# Reshaping a nanobody against saccharopine dehydrogenase

Our target is a bacterial saccharopine dehydrogenase: MRVLVIGAGVTGANVLKQLQKNPAIEIVTADPRQEHHAVKEGIIDKVDIHEVLTPLTLKTVLDRTRPDLVLLAMAAEDMGLGKAPGIEILADALKQEISALSMVPVIEVTRVRR

Our starting nanobody, numbered sequentially rather than by an antibody scheme, is: DVQLVESGGGLVQAGGSLRLSCAASGFTVSRAALYWGRQAPGKGREWVSGIIASDGSTYYADSVKGRFTISRDNAKNTLYLQMNNLKPEDTALYYCARRSSTPPPGFYWGQGTQVTVSS

Folding the sequences together gives this model.
């Protein structure tokens, strides 16, 4: 079973720790940022995919990685879109595009304390 | 760059003990999730145990719980598997593994060390 984790921030780091408990799960990480909480905390050595997430690059990433499950662990604020009105709508549109392009389940992971 | 070298295998009678070692190079063992797997003759590979990078939490297959202990020594950059009360069904090629971050996702594997348990 292959899982694509989108986001290597605090939420993504917690997801990655849980997934690492099962070696039967293949893990691919994607995060376009330059620095990642999960890497700084020593949870993973590096992020696998650094492409900026657009509808075009997302399709390429999904075709290349062929996951069985996609976990969205990247909040709107982690996308670098700022806090202007309507940013949540743009972030939601990207999440919907990920779901529409995926032939497999897409689950959004909400931020968990710690 | 990443290399994993297993050692410590051998022939042992049932009820005996062995400690396997996995010397790592090209990465720091504390920064990676690491696993022991095995492959018995004529069978597929199975996972035996794992240790996660950050907090060192450990996992075991049901068939080895209470008999096997995974550990690591960060100063020696080495992963261990202590195997106690060995049984003939534990006979296998044992290998350590680290997740590959290069697509396609997978594992870096060592060459393995043979463990043979006589009845």
């Amino acid at each position: 079973m292959r899982v694509l984790v989108i986001g290597a921030g605090v939420t993504g780091a917690n997801v990655l720790k849980q997934l690492q408990k099962n070696p039967a799960i293949e893990i691919v990480t994607a995060d376009p940022r330059q620095e990642h909480h999960a890497v700084k905390e020593g949870i993973i050595d590096k992020v696998d995919i650094h492409e900026v997430l657009t509808p075009l690059t997302l399709k390429t990433v999904l075709d290349r990685t062929r996951p069985d499950l996609v976990l969205l662990a990247m909040a709107a604020e982690d996308m670098g879109l700022g806090k202007a009105p309507g940013i949540e709508i743009l972030a939601d549109a990207l999440k919907q595009e990920i779901s529409a392009l995926s032939m497999v389940p897409v689950i959004e992971v909400t931020r968990v304390r710690r | 760059d990443v290399q994993l070298v297993e050692s410590g295998g051998g022939l042992v009678q049932a009820g005996g003990s062995l400690r396997l070692s996995c010397a790592a190079s090209g990465f720091t063992v504390s920064r990676a999730a690491l696993y022991w797997g095995r492959q018995a003759p004529g069978k597929g590979r199975e996972w035996v145990s794992g240790i996660i990078a950050s907090d060192g939490s450990t996992y075991y297959a049901d068939s080895v719980k209470g008999r096997f202990t995974i550990s690591r020594d960060n100063a020696k950059n080495t992963l261990y598997l202590q195997m106690n009360n060995l049984k003939p069904e534990d006979t296998a090629l044992y290998y350590c593994a680290r997740r590959s971050s290069t697509p396609p996702p997978g594992f870096y594997w060592g060459q393995g060390t043979q463990v043979t348990v006589s009845s």

Every structure and binding effect here comes from computation, and none has been measured.

## Y35A+S54G+Y59F+S101I

In the starting binder, Y35 hydrogen-bonds to the backbone of target Q20 and rests on P23, while S54 grazes target K17, G42 and I43. Binder Y59 and S101 lie against target K21 and K46, respectively.

It seems from the prediction that Y35A+S54G+Y59F+S101I is highly unfavorable to binding, so the start remains our running best. No reliable binding arrangement emerges. Losing the Y35 ring and hydroxyl is a plausible cause, but we cannot separate the mutations.

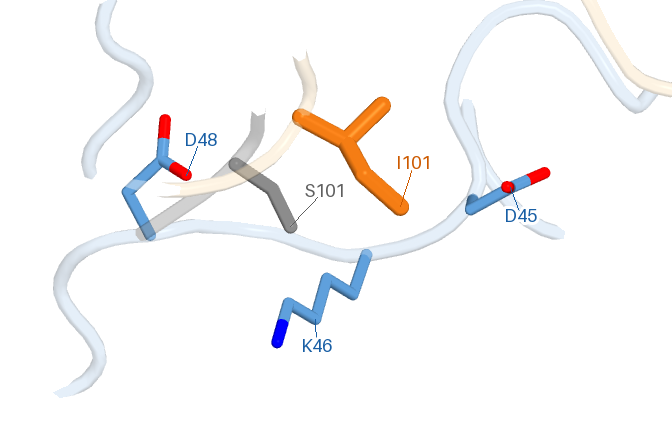
Binder S101I, with the old side chain gray, the new one orange, and target D45, K46 and D48 blue. The close-ups each come from a single predicted structure, whose polar contacts are dashed; only those that persist from model to model count as bonds in the text.

## R31Q+Y59W+P105A+F107H

Binder R31 hydrogen-bonds to the backbone of target V39, and Y59 meets target K21. In CDR3, P105 sits against target R2, E26 and V28, and F107 against target P23.

R31Q+Y59W+P105A+F107H likely makes a looser binder than the running best, according to the model, and we set it aside. Its placement is uncertain, though smaller or more polar CDR3 side chains may give up useful packing.

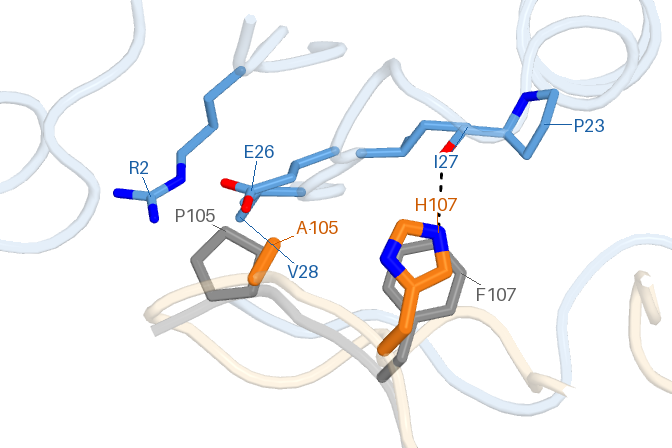
Binder P105A+F107H beside target R2, P23, E26 and V28.

## S54R+P103L

Binder S54 only brushes target K17, G42 and I43, and P103 in CDR3 has no lasting partner.

For mutant S54R+P103L, predicted target binding is greatly enhanced, and this becomes the running best. R54 forms a salt bridge with target E41, L103 nestles against target V28 and T65, and the backbone of binder S101 gains a hydrogen bond to target K46. Both charge pairing and nonpolar burial could contribute.

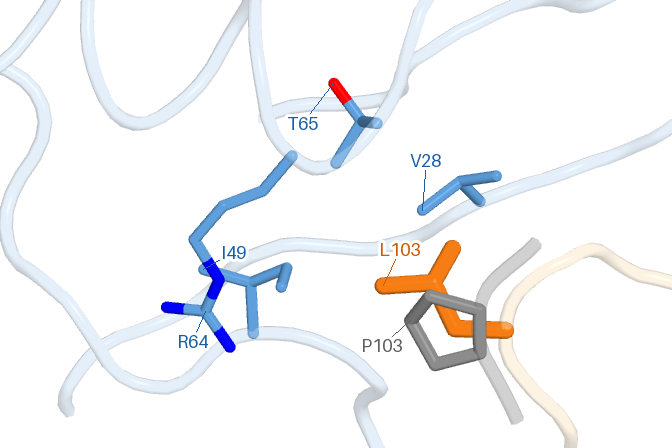
Binder P103L beside target V28, I49, R64 and T65.

## S101N

Binder S101 hydrogen-bonds to target D45 and lies against K46, which it also bonds through its own backbone.

After S101N, the binder is expected to show parity in affinity with the running best, so serine stays. Asparagine keeps those hydrogen bonds and shifts its packing to target D45. Either small polar residue apparently serves.

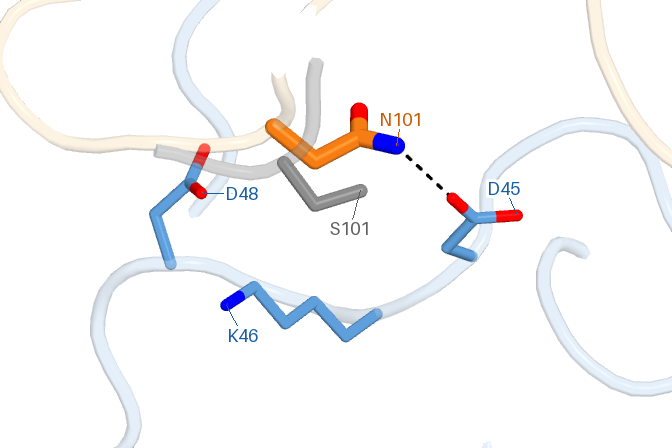
Binder S101N beside target D45, K46 and D48.

## A33T+R99L

Binder A33 touches target Q20. Binder R99 hydrogen-bonds to the target backbone at N22 and I25 and leans on I27.

In our computational screen, A33T+R99L is predicted to weaken binding sharply, and we drop it. There is no trustworthy complex to inspect. Leucine cannot supply arginine's side-chain hydrogen bonds, and threonine might crowd target Q20, so either could be responsible.

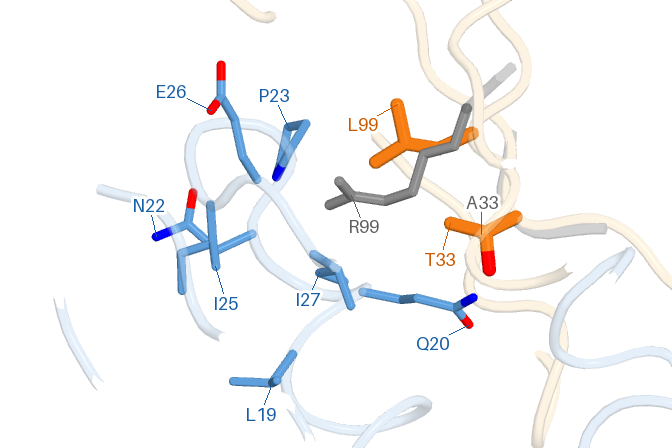
Binder A33T+R99L, overlaid on the earlier pose, with target Q20, N22, I25 and I27.

## L103G

Here we remove just the binder side chain that covers target V28 and T65.

For L103G we compute much weaker binding to the target, so leucine stays. Glycine finds no stable contact, and the backbone bond from binder S101 to target K46 disappears, although binder R54 picks up target G42. This single mutation shows that leucine matters in the model, probably because it buries nonpolar surface and helps steady the loop.

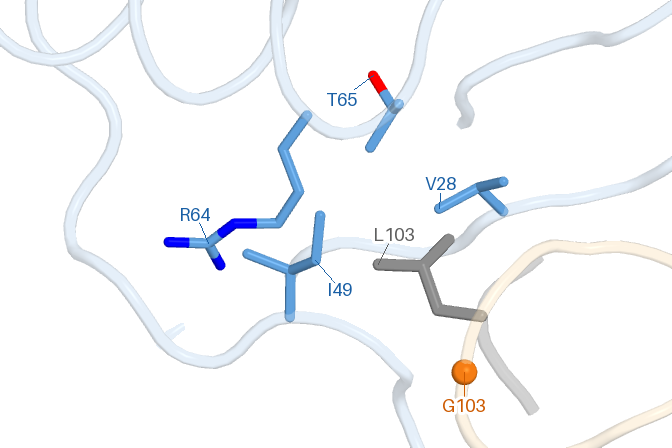
Binder L103G beside target V28, I49, R64 and T65.

## R31G+A53G+Y59K+R98Y

In the running best, R31 bonds to the backbone of target K40 and rests on G42, which binder A53 skims. Binder Y59 now meets target P23, and R98 forms a salt bridge with target D45.

It seems that R31G+A53G+Y59K+R98Y, placed in the running best, is very unfavorable to modelled binding, and we discard it. Its docking is unresolved. The loss of charge opposite target D45 is one suspect among several.

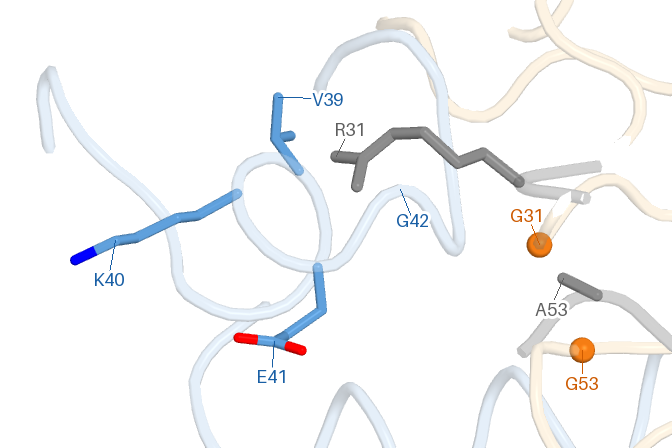
Binder R31G+A53G, overlaid on the earlier pose, with target V39, K40, E41 and G42.

## S57W

Binder S57, in CDR2, makes no consistent contact with the target.

S57W likely makes a tighter binder than the running best, by prediction, and we carry it forward. Tryptophan lies against target K21, while binder R31 gains contact with target E41, and binder R99 with target Q20. Remember that lysine has a long hydrocarbon stem. A broad aromatic ring can plausibly cover it where serine falls short.

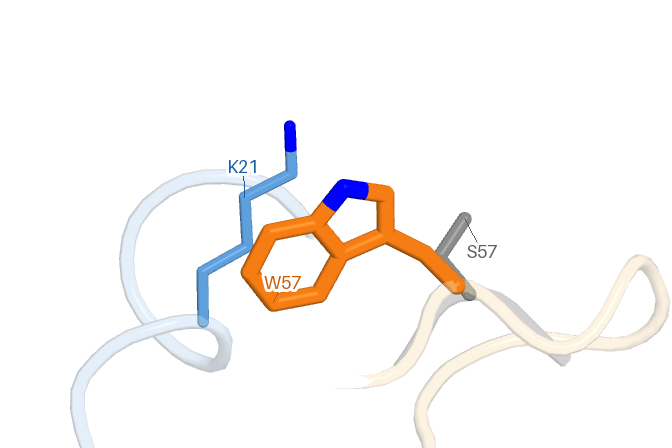
Binder S57W beside target K21.

## D55E+S101N

Binder D55 has no regular partner. Binder S101 bonds to the backbone of target D45 and keeps its packing and backbone bond with target K46.

For mutant D55E+S101N, predicted binding is essentially preserved, and the running best stands. Yet E55 forms a salt bridge with target K17, binder W57 also reaches that lysine, and N101 settles against target I44 and D45 with its hydrogen bonds intact. The added contacts bring no clear benefit, perhaps because pairing exposed charges costs them favorable interactions with water.

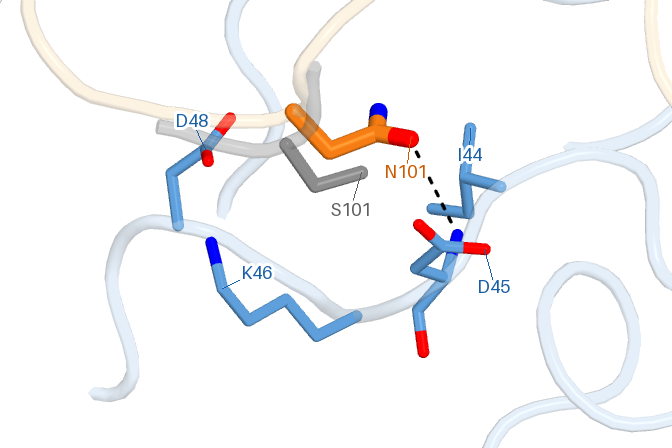
Binder S101N beside target I44, D45, K46 and D48.

## R31G+D55E+Y59F+S101N

The same pair returns, from the same starting contacts, alongside two other mutations. Binder R31 bonds to the backbone of target K40 and lies along E41 and G42, while Y59 touches target P23.

After R31G+D55E+Y59F+S101N, the binder is expected to gain affinity over the running best, and we adopt all four. E55, W57 and N101 repeat the contacts we just saw, and F59 spans target K21 and P23. G31 hardly meets the target, but neighboring A32 gains a backbone-to-backbone hydrogen bond with target G42.

Since D55E+S101N alone is neutral, the gain probably involves R31G, Y59F or their interplay with that pair. Glycine may let CDR1 approach more closely, but no variant isolates it.

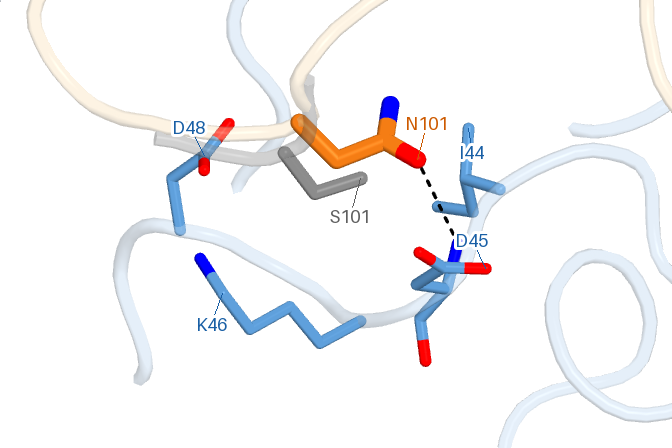
Binder S101N with target I44, D45, K46 and D48.

## E55G+P105I

Binder E55 pairs with target K17, and P105 fits against target R2, E26 and V28.

Our screen predicts that E55G+P105I weakens binding severely, so neither is kept. The variant has no dependable pose. Glycine removes a negative charge, and isoleucine replaces a loop-constraining ring with branched bulk; either might unsettle the fit.

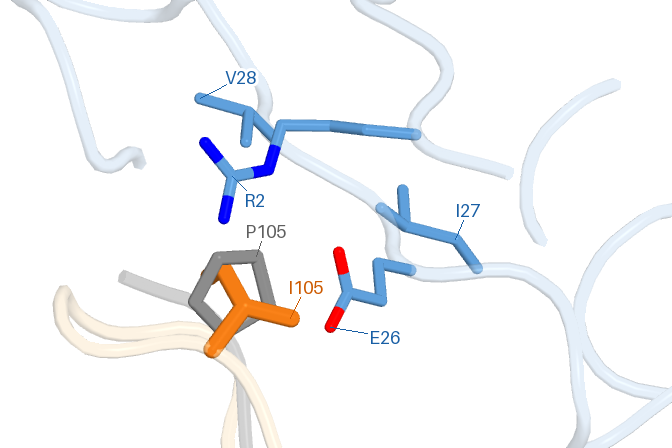
Binder P105I beside target R2, E26, I27 and V28.

## A33N+I52Y+W57Q+T102Y

Three of these binder positions face a target helix: A33 meets its Q20, I52 its K17, Q20 and K21, and W57 both of those lysines. Binder T102 just grazes target K46 and D48.

The computed result for A33N+I52Y+W57Q+T102Y is far weaker binding, and the running best is unchanged. Without a credible complex, we can only suggest that larger residues at 33 and 52 crowd the helix while glutamine gives up its aromatic cover.

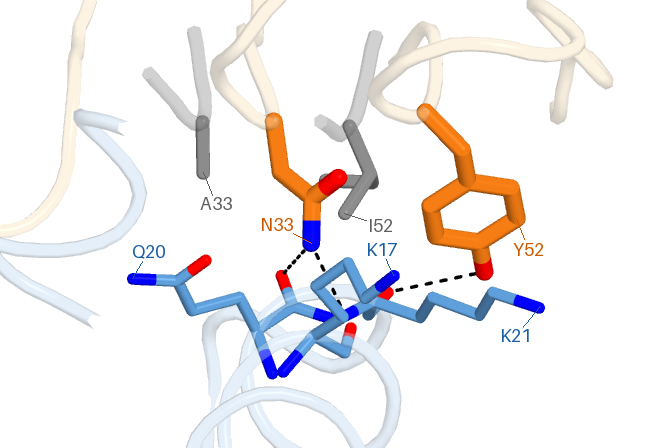
Binder A33N+I52Y beside target K17, Q20 and K21.

## Y35Q+R54H+W57D+L103H

These mutations span the interface. Binder Y35 engages target Q20 and P23, R54 pairs with target E41, W57 covers target K17 and K21, and L103 meets target V28 and T65.

Y35Q+R54H+W57D+L103H seems strongly unfavorable to predicted binding, and we leave it behind. The model cannot place it with confidence. Trading hydrophobic groups for polar ones while weakening a charge pair could do harm in several places at once.

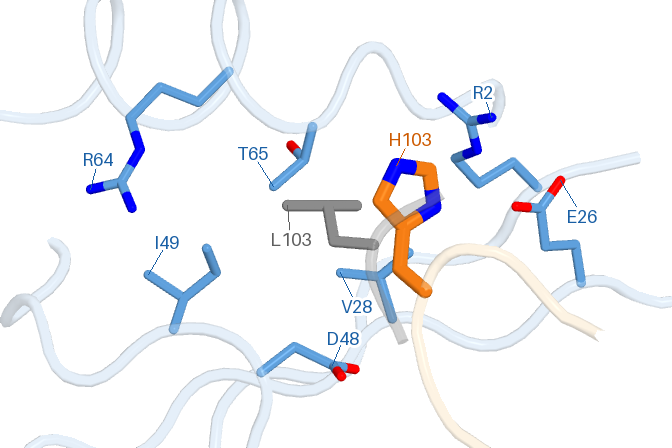
Binder L103H among target V28, D48, I49, R64 and T65.

## N101S

Binder N101 lies against target I44 and D45, bonds to the backbone of that aspartate, and uses its own backbone to bond target K46.

N101S likely leaves the modelled binder neither tighter nor looser than the running best, so we retain asparagine. Serine keeps the bond to target D45 and touches K46 without the backbone bond, while binder P105 adds contact with target I27. Again, the two residues look interchangeable.

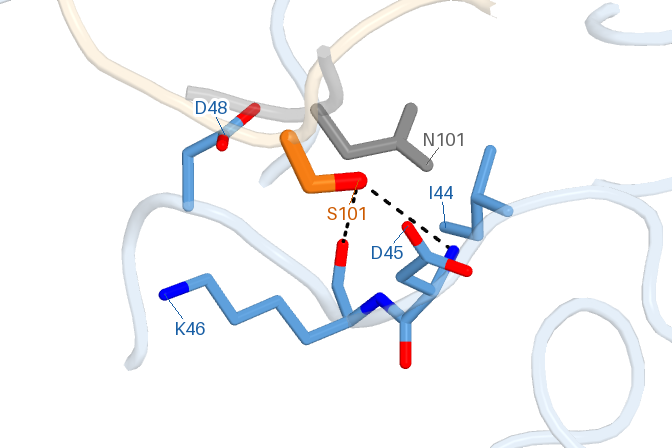
Binder N101S beside target I44, D45, K46 and D48.

## I52T

Binder I52 sits against K17, Q20 and K21 on the target helix.

For mutant I52T, computed target binding is diminished, and isoleucine stays. Threonine reaches only target K21. The effects spread: binder A32 loses its bond to target G42, A53 its contact with target K17, and R54 its salt bridge with target E41. Isoleucine's nonpolar bulk may therefore both cover the helix and position the surrounding loops.

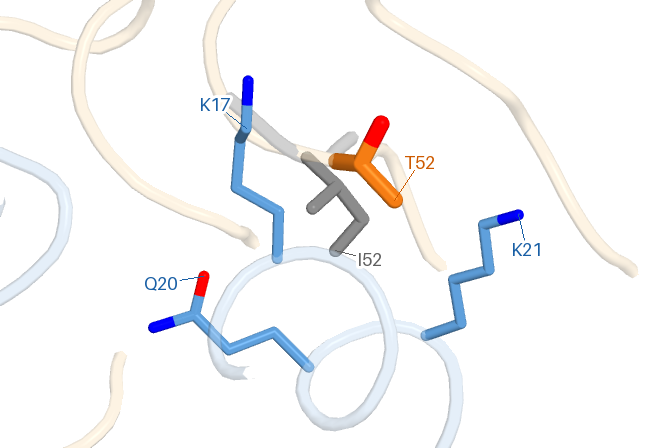
Binder I52T beside target K17, Q20 and K21.

## I52T+E55D+W57S+L103G

Binder I52 and W57 cover that same helix, E55 pairs with target K17, and L103 rests on target V28 and T65.

After I52T+E55D+W57S+L103G, we expect a large loss in affinity relative to the running best, which we keep. T52 holds only target K21, D55 and S57 merely skim the helix, and G103 has no stable partner. Binder A32, A53 and N101 also lose contacts with target G42, K17 and I44, respectively. The shorter side chains apparently cannot fill the interface, consistent with I52T and L103G individually.

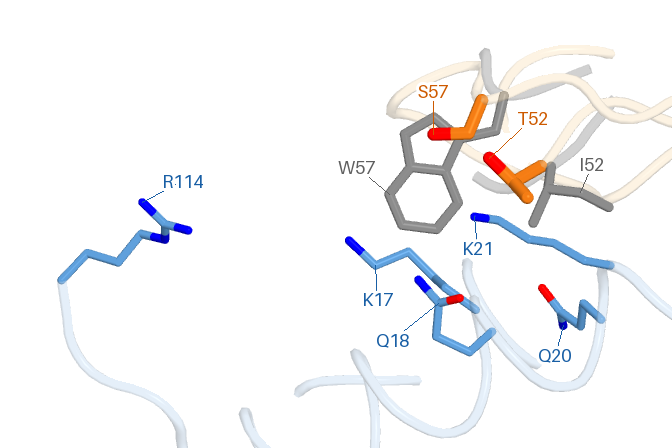
Binder I52T+W57S beside target K17, Q18, Q20 and K21.

## E55L

Now we change only the binder glutamate that forms a salt bridge with target K17.

In our screen, E55L is predicted to weaken binding greatly, so glutamate stays. No convincing pose remains. The missing bridge alone does not explain this, because aspartate serves about as well in earlier designs without one. Perhaps this position needs a negative or water-friendly group near the target's basic residues, and leucine is neither.

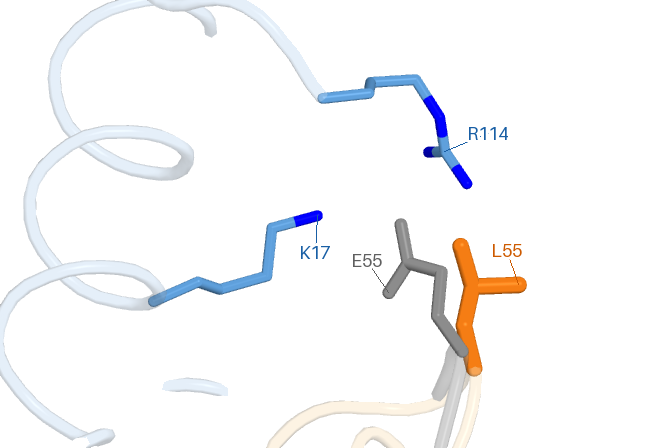
Binder E55L, overlaid on the earlier pose, with target K17 and R114.

## S30L+G31K+R99V+F107M

Binder S30 has no persistent contact, and G31 brushes target E41, G42 and I43. Binder R99 bonds to the target backbone at N22 and I25 and lies along Q20 and I27, while F107 covers target P23.

For S30L+G31K+R99V+F107M we compute much weaker binding, and nothing carries forward. The bound geometry is uncertain. Both variants that replace R99 fare badly, which suggests that its hydrogen bonds matter, although neither changes it alone.

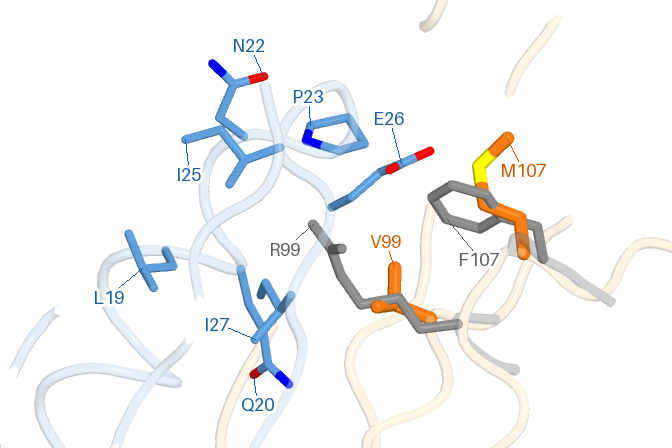
Binder R99V+F107M, overlaid on the earlier pose, with target Q20, N22, P23, I25 and I27.

## G31R+R54S+E55D+N101P

Binder G31 lightly touches the target around G42, while R54 and E55 pair with target E41 and K17. Binder N101 contacts target I44 and hydrogen-bonds with D45 and K46.

It seems that G31R+R54S+E55D+N101P is unfavorable to predicted binding, and the running best holds. R31 bonds to the backbone of target V39 and L103 gains target D48, but the salt bridges at 54 and 55 vanish. So do binder A32's bond to target G42 and the packing of binder I52 and A53 against target K17. Proline, which cannot donate a hydrogen bond, simply rests on target D45. The lost polar links probably contribute, though we cannot apportion the effect.

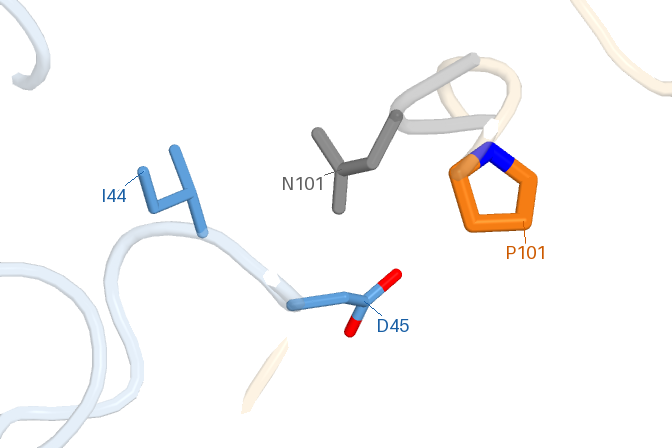
Binder N101P beside target I44 and D45.

## R31G+S54R+D55E+S57W+Y59F+S101N+P103L

Our overall best design carries these seven mutations and is predicted to bind far better than the start, with a confidently modelled interface.

Its sequence is: DVQLVESGGGLVQAGGSLRLSCAASGFTVSGAALYWGRQAPGKGREWVSGIIAREGWTFYADSVKGRFTISRDNAKNTLYLQMNNLKPEDTALYYCARRSNTLPPGFYWGQGTQVTVSS

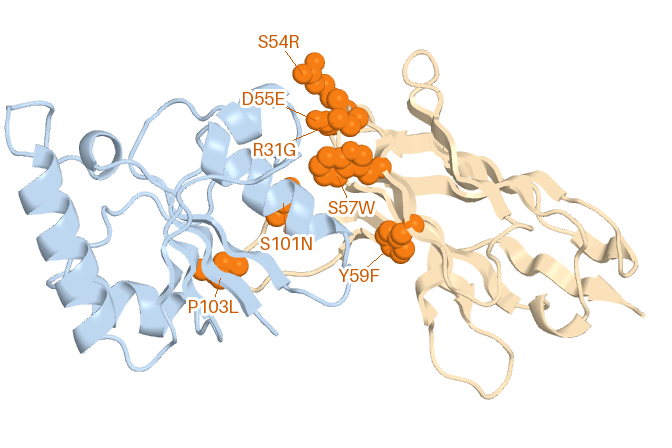
The whole final complex, with the target pale blue, the binder pale orange, and side chains that differ from the start as orange spheres.

So what does this target want? The predictions most clearly favor nonpolar bulk at three binder positions: leucine at 103 against target V28 and T65, and isoleucine at 52 and tryptophan at 57 against the target helix bearing K17 and K21. Single mutations support each. They also favor an acidic residue at binder 55, near target K17, and accept either serine or asparagine at 101, beside target D45.

With evidence only from combined mutations, the predictions favor binder R54 opposite target E41, F59 over target K21 and P23, and glycine at 31, beside the backbone bond to target G42. They also favor keeping the inherited contacts: aromatic Y35 and F107 around target P23, small A33 at target Q20, positive R98 at target D45, R99 bonding to the target backbone, and compact P105 against the target strands. Binder W47 also meets target P23 but is untested.

The predictions argue against shrinking binder 52 or 103, putting a hydrophobic residue like leucine at 55, or replacing several established contacts at once.